Student: The target is a DUF3299 domain-containing protein: MGRWFQRRVQTLWTGVLLCFSAGFVALGQIPPPVTNGWALFSQVKYSQRFFKEYNESFLVPAFDARMRQYENQEVLLKGHYMPLDLEEKNVIILSKFPYSACFFCGGAGPESVAEIHFRTKPPRFKTDQVLQVSGKLVLNTNDVNHMNFILKDAELIIP

The starting design is a 63-residue minibinder: MELSAMFKRFIELAKELAASDSPSAEVFKKFLEYIEDPENREKASDANFIQAFFGLLKRLKRR

Predicted starting complex, target first:
Amino acid sequence: MGRWFQRRVQTLWTGVLLCFSAGFVALGQIPPPVTNGWALFSQVKYSQRFFKEYNESFLVPAFDARMRQYENQEVLLKGHYMPLDLEEKNVIILSKFPYSACFFCGGAGPESVAEIHFRTKPPRFKTDQVLQVSGKLVLNTNDVNHMNFILKDAELIIP
Amino acid sequence: MELSAMFKRFIELAKELAASDSPSAEVFKKFLEYIEDPENREKASDANFIQAFFGLLKRLKRR
Repeated sequence: MGRWFQRRVQTLWTGVLLCFSAGFVALGQIPPPVTNGWALFSQVKYSQRFFKEYNESFLVPAFDARMRQYENQEVLLKGHYMPLDLEEKNVIILSKFPYSACFFCGGAGPESVAEIHFRTKPPRFKTDQVLQVSGKLVLNTNDVNHMNFILKDAELIIP
Repeated sequence: MELSAMFKRFIELAKELAASDSPSAEVFKKFLEYIEDPENREKASDANFIQAFFGLLKRLKRR
């Protein structure tokens, strides 16, 4: 009676806990947004790597395990619109710094620019227009045709 | 000073885009004006800086 009853009761409780734990784990894995994405990006170190395709050495970001925890997390950026008209739809370049002090002037590195892939078509922006955007972080190590930091499924945040 | 092969290629691409009808042409015209000063040219030759921008040049609308 005791061993038999206890096993049946424990099985029922274990089944309930597993179902409840599975639901809780799924909900608990939505991390809070990163509110200062530029500060996060500034932590990344670079190393030189030769690319045979280009017969040239480029600097490549070193995304360590700590940085990779932020992949697919929502990241907030407040920055300046760069008037770089790309072939891809809904894609813009956002800079931490205004045009006069950005990467064209040698004063800032690749961690100061992000590629924004909007979920839906954004309005037209003016050069240096200050934007606030949120999107899911994509870390690009090796594709020299894209920025190192990308926000996907991005939305314009209206103050 | 000695310039990397990549920076020289970037300058030539910037000249092509600055001469285009693209809205992006203004950005490249200002870059070319900025690097006329040798001190600014040295600053702009940073490989980190050139790599990030160079990756965009293949994706820019030429028209």

How does it sit?

Tutor: Structures and outcomes here are all computed, with no experiment behind them. The binder's helix 2 lies against target Y99 and F104. On helix 4, F49 and F53 meet target F103, while L56 rests on target L86, I93 and M147. Binder R59 forms salt bridges with target E88 and E115, and the tail follows the target's 84–87 loop.

Student: I need a candidate at least as good as the start. Does F28->M clear that bar?

Tutor: Yes, it is predicted to match it. Binder F28 only grazes target L84, and methionine finds no lasting contact, so little seems at stake. The start remains the incumbent.

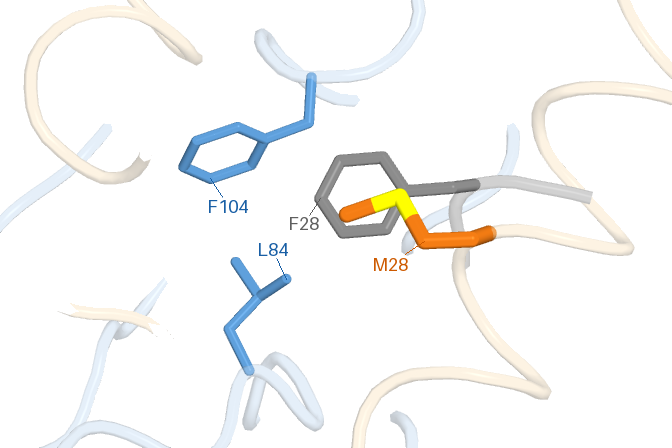
F28->M near target L84 and F104, with the old side chain gray, the new one orange and target residues blue. These views use one predicted model apiece and draw its polar contacts as dashes; the text goes by what most predictions agree on, which may be fewer bonds.

Student: If the incumbent acquires A47->N, which way does binding move?

Tutor: Upward, in the prediction. The loop alanine rests against target L59, whereas asparagine hydrogen-bonds to the backbone of target F104, plausibly anchoring the binder's loop. This becomes the incumbent.

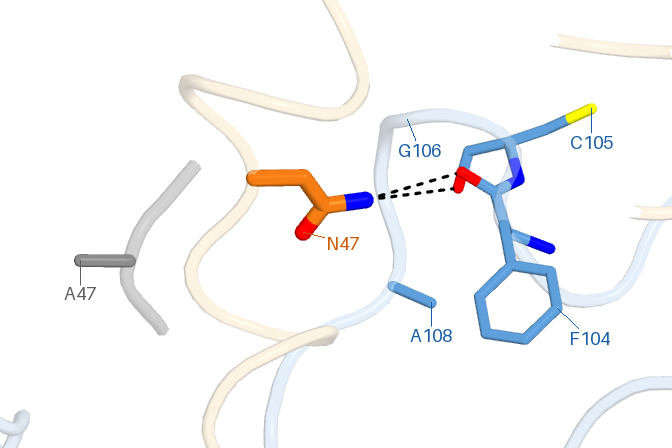
A47->N near target F104, C105 and G106, with the old binder laid onto the new pose.

Student: What's R9->T/G55->T likely to do?

Tutor: Diminish predicted binding. Binder position 9 loses a faint touch with target E56. T55 gains contacts along target V144 to M147, but binder F10 and F31 lose target F104. The added bulk may unseat other parts, though neither substitution is isolated.

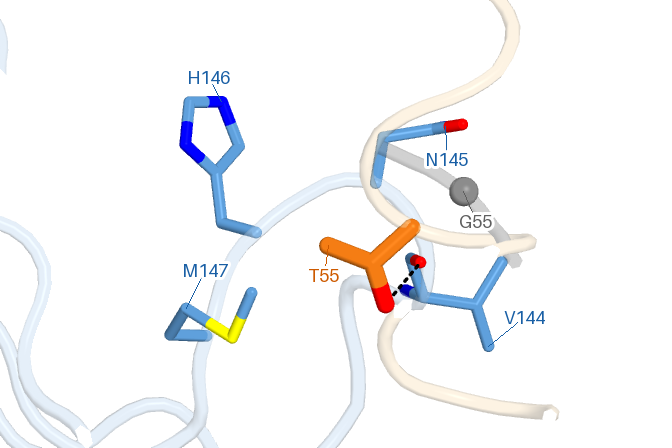
G55->T beside target V144, N145, H146 and M147.

Student: Is A5->P/I50->V harmful or helpful?

Tutor: Neither, as modelled, so the incumbent stays. Binder position 5 skims target E56 either way. The shorter V50 loses target F104, while binder R63 gains a salt bridge with target D85, so gains and losses may cancel.

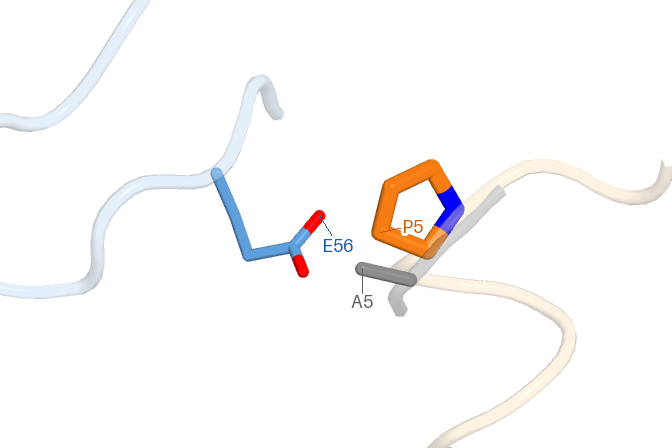
A5->P beside target E56.

Student: Does V27->Y/R59->H tend to improve or spoil binding?

Tutor: It is expected to spoil it. Binder V27 nestles among target P83, L84, Y99 and F104, but tyrosine keeps only Y99. Histidine, shorter than arginine and mostly neutral, loses the salt bridges to target E88 and E115. Either change could be responsible.

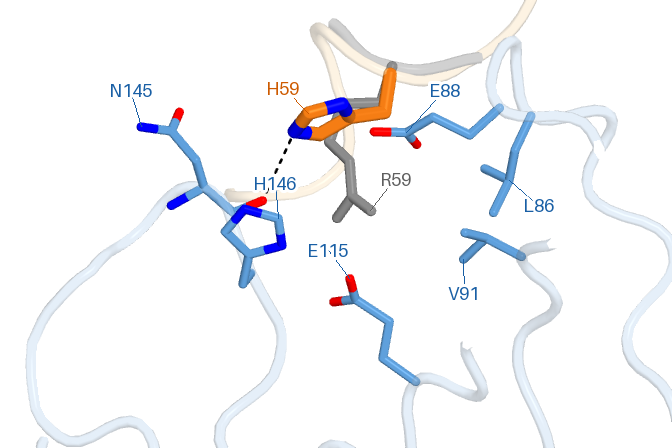
R59->H near target E88, E115, N145 and H146.

Student: Does Q51->Y at least match the incumbent?

Tutor: No, its predicted binding falls short. Glutamine touches target F58 and L59 and hydrogen-bonds to the latter's backbone. Tyrosine retains only F58, suggesting that a ring cannot replace the amide's bond.

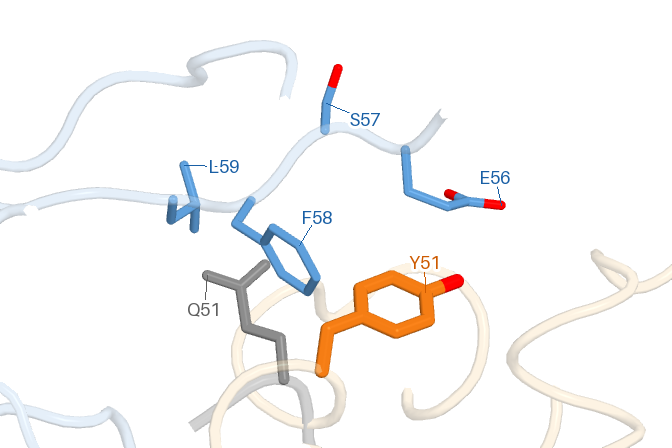
Q51->Y beside target F58 and L59.

Student: Suppose the incumbent takes K30->R. Where does binding go?

Tutor: Probably nowhere; the prediction is flat and the incumbent stands. Arginine still leans on target Y99 but loses lysine's hydrogen bonds to the backbones of target Y99 and S100, which therefore seem dispensable.

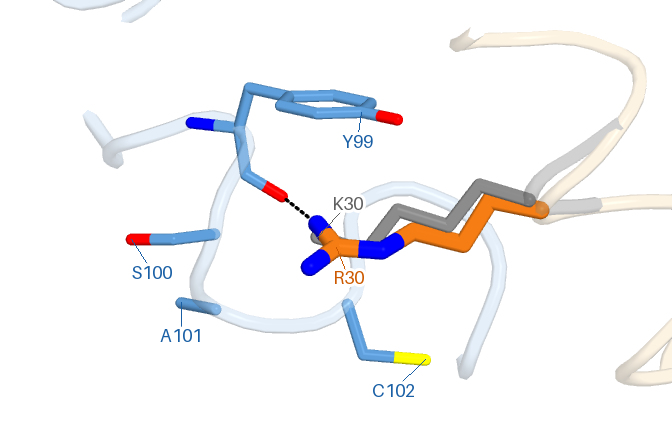
K30->R near target Y99 and S100.

Student: What's S24->N/K30->R likely to do?

Tutor: Enhance predicted binding, and both are carried forward. Binder N24 keeps serine's hydrogen bond to the target D85 backbone and now lies against D85 instead of L84. Binder R30 has no stable contact. Since K30->R alone is neutral, the gain probably comes from asparagine, alone or in combination.

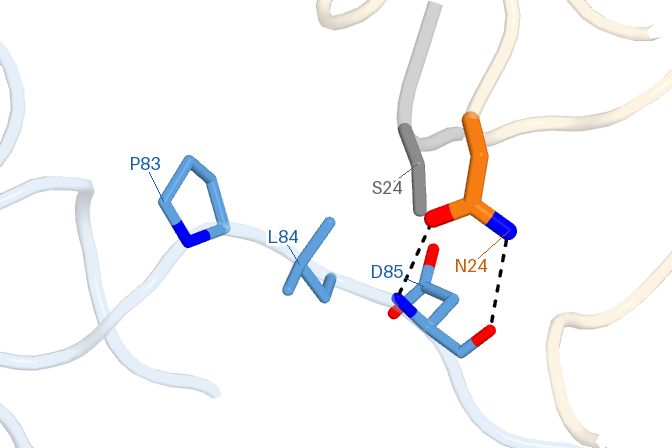
S24->N beside target P83, L84 and D85.

Student: Is P23->R/F53->I harmful or helpful?

Tutor: Helpful, by the prediction, making it the incumbent. Binder position 23 moves from target D85 to the like-charged R124. I53 keeps target F103 and M147 but gives up L84, I93 and V113. Those contacts don't explain the gain, though new packing by binder F28 and L60 may contribute.

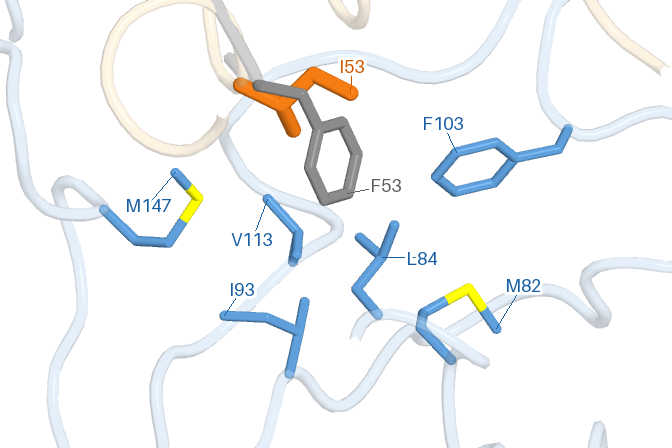
F53->I among target L84, I93, F103, V113 and M147.

Student: Does A52->G tend to improve or spoil binding?

Tutor: It spoils modelled binding badly. Alanine's methyl sits on target P110, and glycine loses that contact, while binder F31 and N47 let go of target F104. Glycine's flexibility may also loosen helix 4.

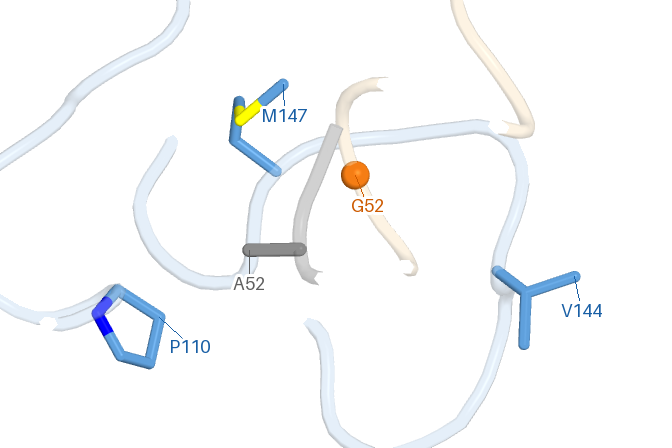
A52->G near target P110, V144 and M147.

Student: Is F49->A/G55->D at least as good as the incumbent?

Tutor: No, it is predicted to fall far short. Binder A49 still touches target F103 and A108 but no longer reaches V113, and D55 puts a charge against the target's nonpolar V144. An unfilled space and a poorly solvated carboxylate are both plausible costs.

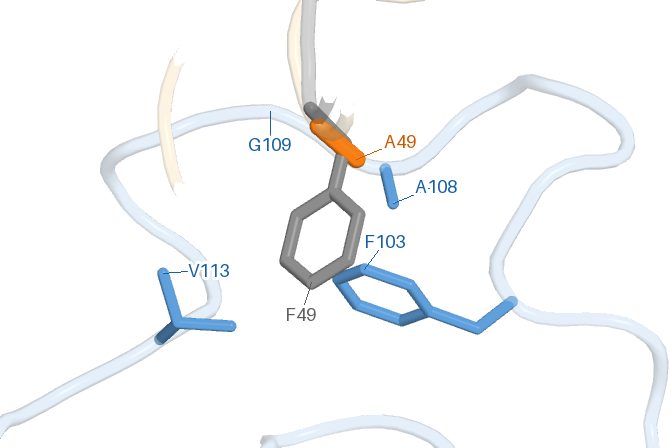
F49->A among target F103, A108 and V113.

Student: With F49->V/L60->F, which direction would binding move?

Tutor: Downward, in the prediction. Valine also misses target V113, while binder F60 meets target L84 and L86 as leucine does. That fits a need for bulk at binder position 49, although neither candidate changes it alone.

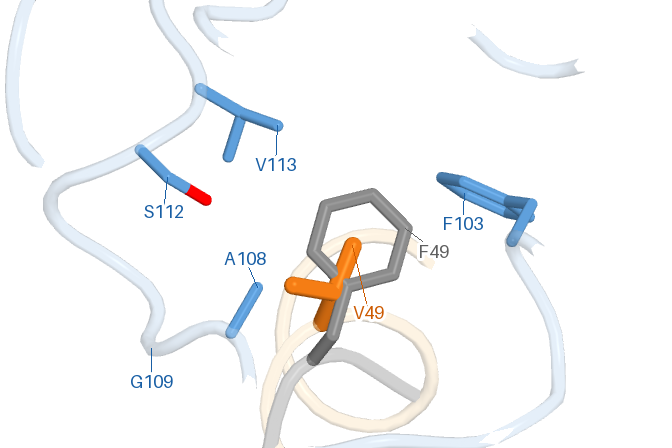
F49->V among target F103, A108 and V113.

Student: What's R59->V likely to do?

Tutor: Sharply diminish predicted binding. Arginine pairs with target E88 and E115 and hydrogen-bonds to H146 and the backbones of E87 and N145. Valine manages only glancing contact, presumably because this acidic site needs both reach and positive charge.

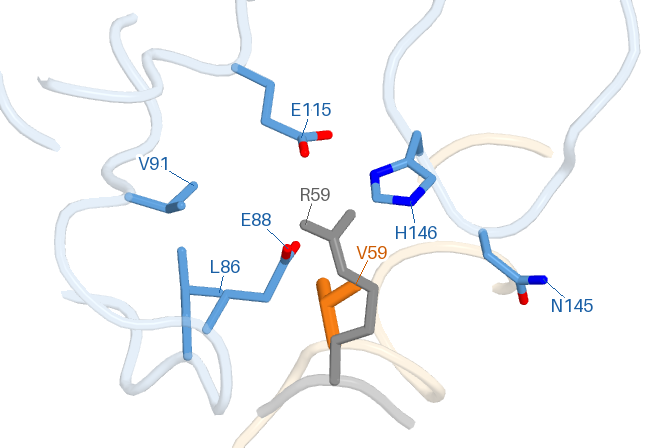
R59->V near target E88, E115, N145 and H146.

Student: Is L56->R harmful or helpful?

Tutor: Neither, as computed, so it isn't kept. Leucine's packing against target L86, I93 and M147 disappears, but the pose shifts and R56 takes up the salt bridges to target E88 and E115 that binder R59 makes in the incumbent. The acidic site apparently accepts arginine from either position.

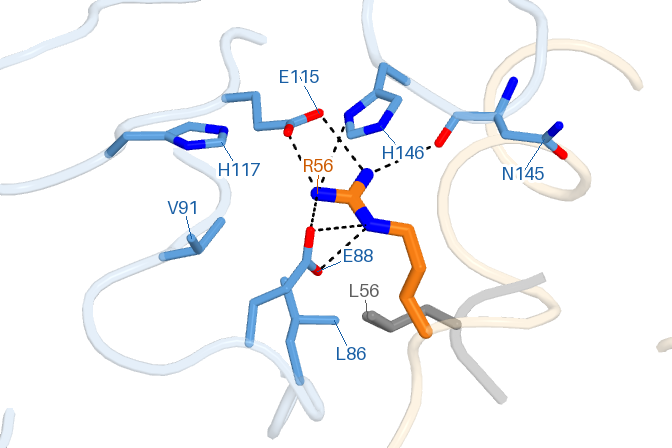
L56->R near target E88, E115 and H146, with the old binder laid onto the new pose.

Student: Does Q51->N tend to improve or spoil binding?

Tutor: It is expected to improve it, and becomes the incumbent. By now binder Q51 only brushes target S57 to L59. The shorter amide hydrogen-bonds to the target L59 backbone, restoring a bond that tyrosine also lacks, so it seems to fit the spacing better.

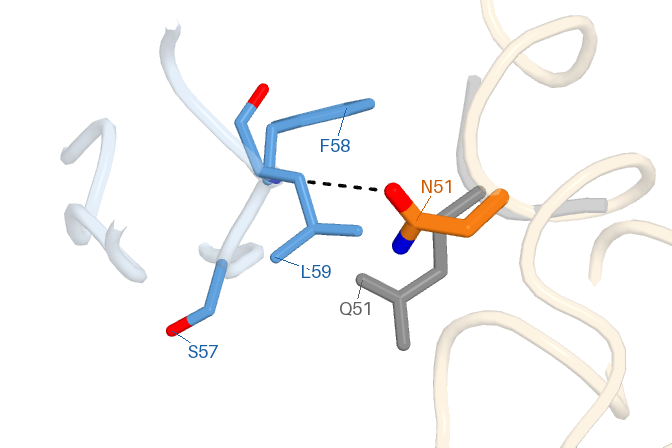
Q51->N beside target S57, F58 and L59.

Student: Does R23->M/F54->I measure up to the incumbent?

Tutor: No, it is predicted to bind less well. In this incumbent, R23 forms a salt bridge with target D85, despite nearby target R124, and F54 lies against target F58. Neither replacement holds a contact, so either loss may matter.

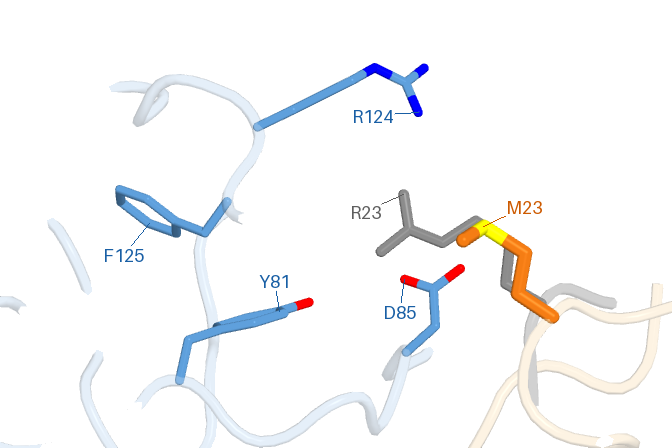
R23->M near target D85 and R124.

Student: If the incumbent gains A5->I, where does binding head?

Tutor: Downward, as modelled. Alanine hardly reaches target E56, and isoleucine merely skirts target N55 and E56. The contacts don't account for the drop.

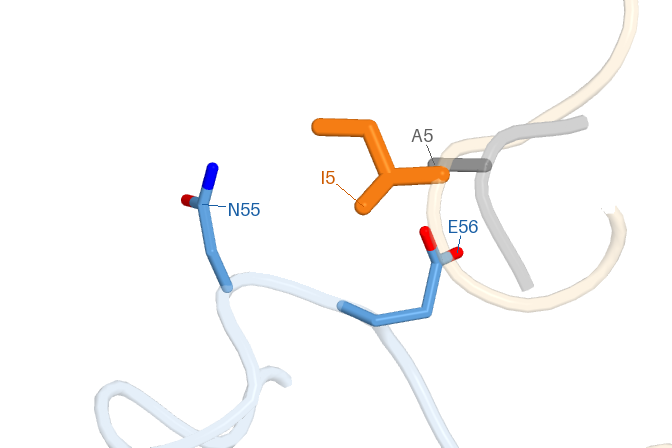
A5->I beside target N55 and E56.

Student: Which design comes out best overall?

Tutor: The one carrying P23->R/S24->N/K30->R/A47->N/Q51->N/F53->I: MELSAMFKRFIELAKELAASDSRNAEVFKRFLEYIEDPENREKASDNNFINAIFGLLKRLKRR

Its predicted binding is far better than the start's, and its interface is modelled with confidence.

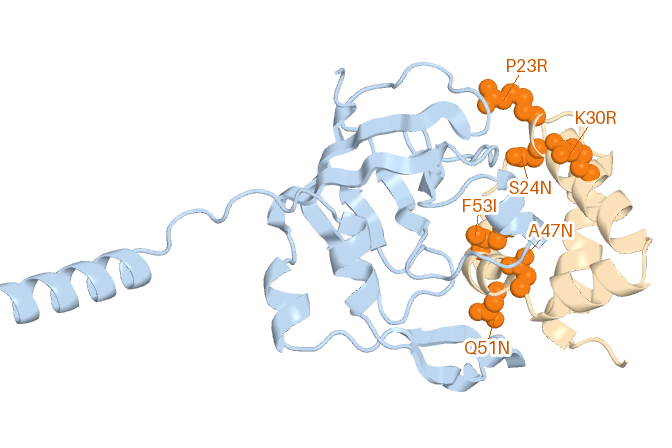
The final complex, with the target pale blue, the binder pale orange and side chains that differ from the start as orange spheres.

Student: So what does this target want from a binder?

Tutor: The predictions favor an arginine that reaches target E88 and E115, supplied here by binder R59, and a nonpolar face on helix 4. That face sets A52 against target P110 and, on less direct evidence, a large ring at 49 against target F103 and V113, with binder I53 and L56 packing alongside. Around it, they favor asparagines at binder positions 24, 47 and 51, whose short amides bond to the target's backbone.

They disfavor valine at binder position 59, glycine at 52, tyrosine at 51 and isoleucine at 5. Paired substitutions also caution against shrinking binder F49, enlarging G55 or V27, or giving up R23 and F54 together.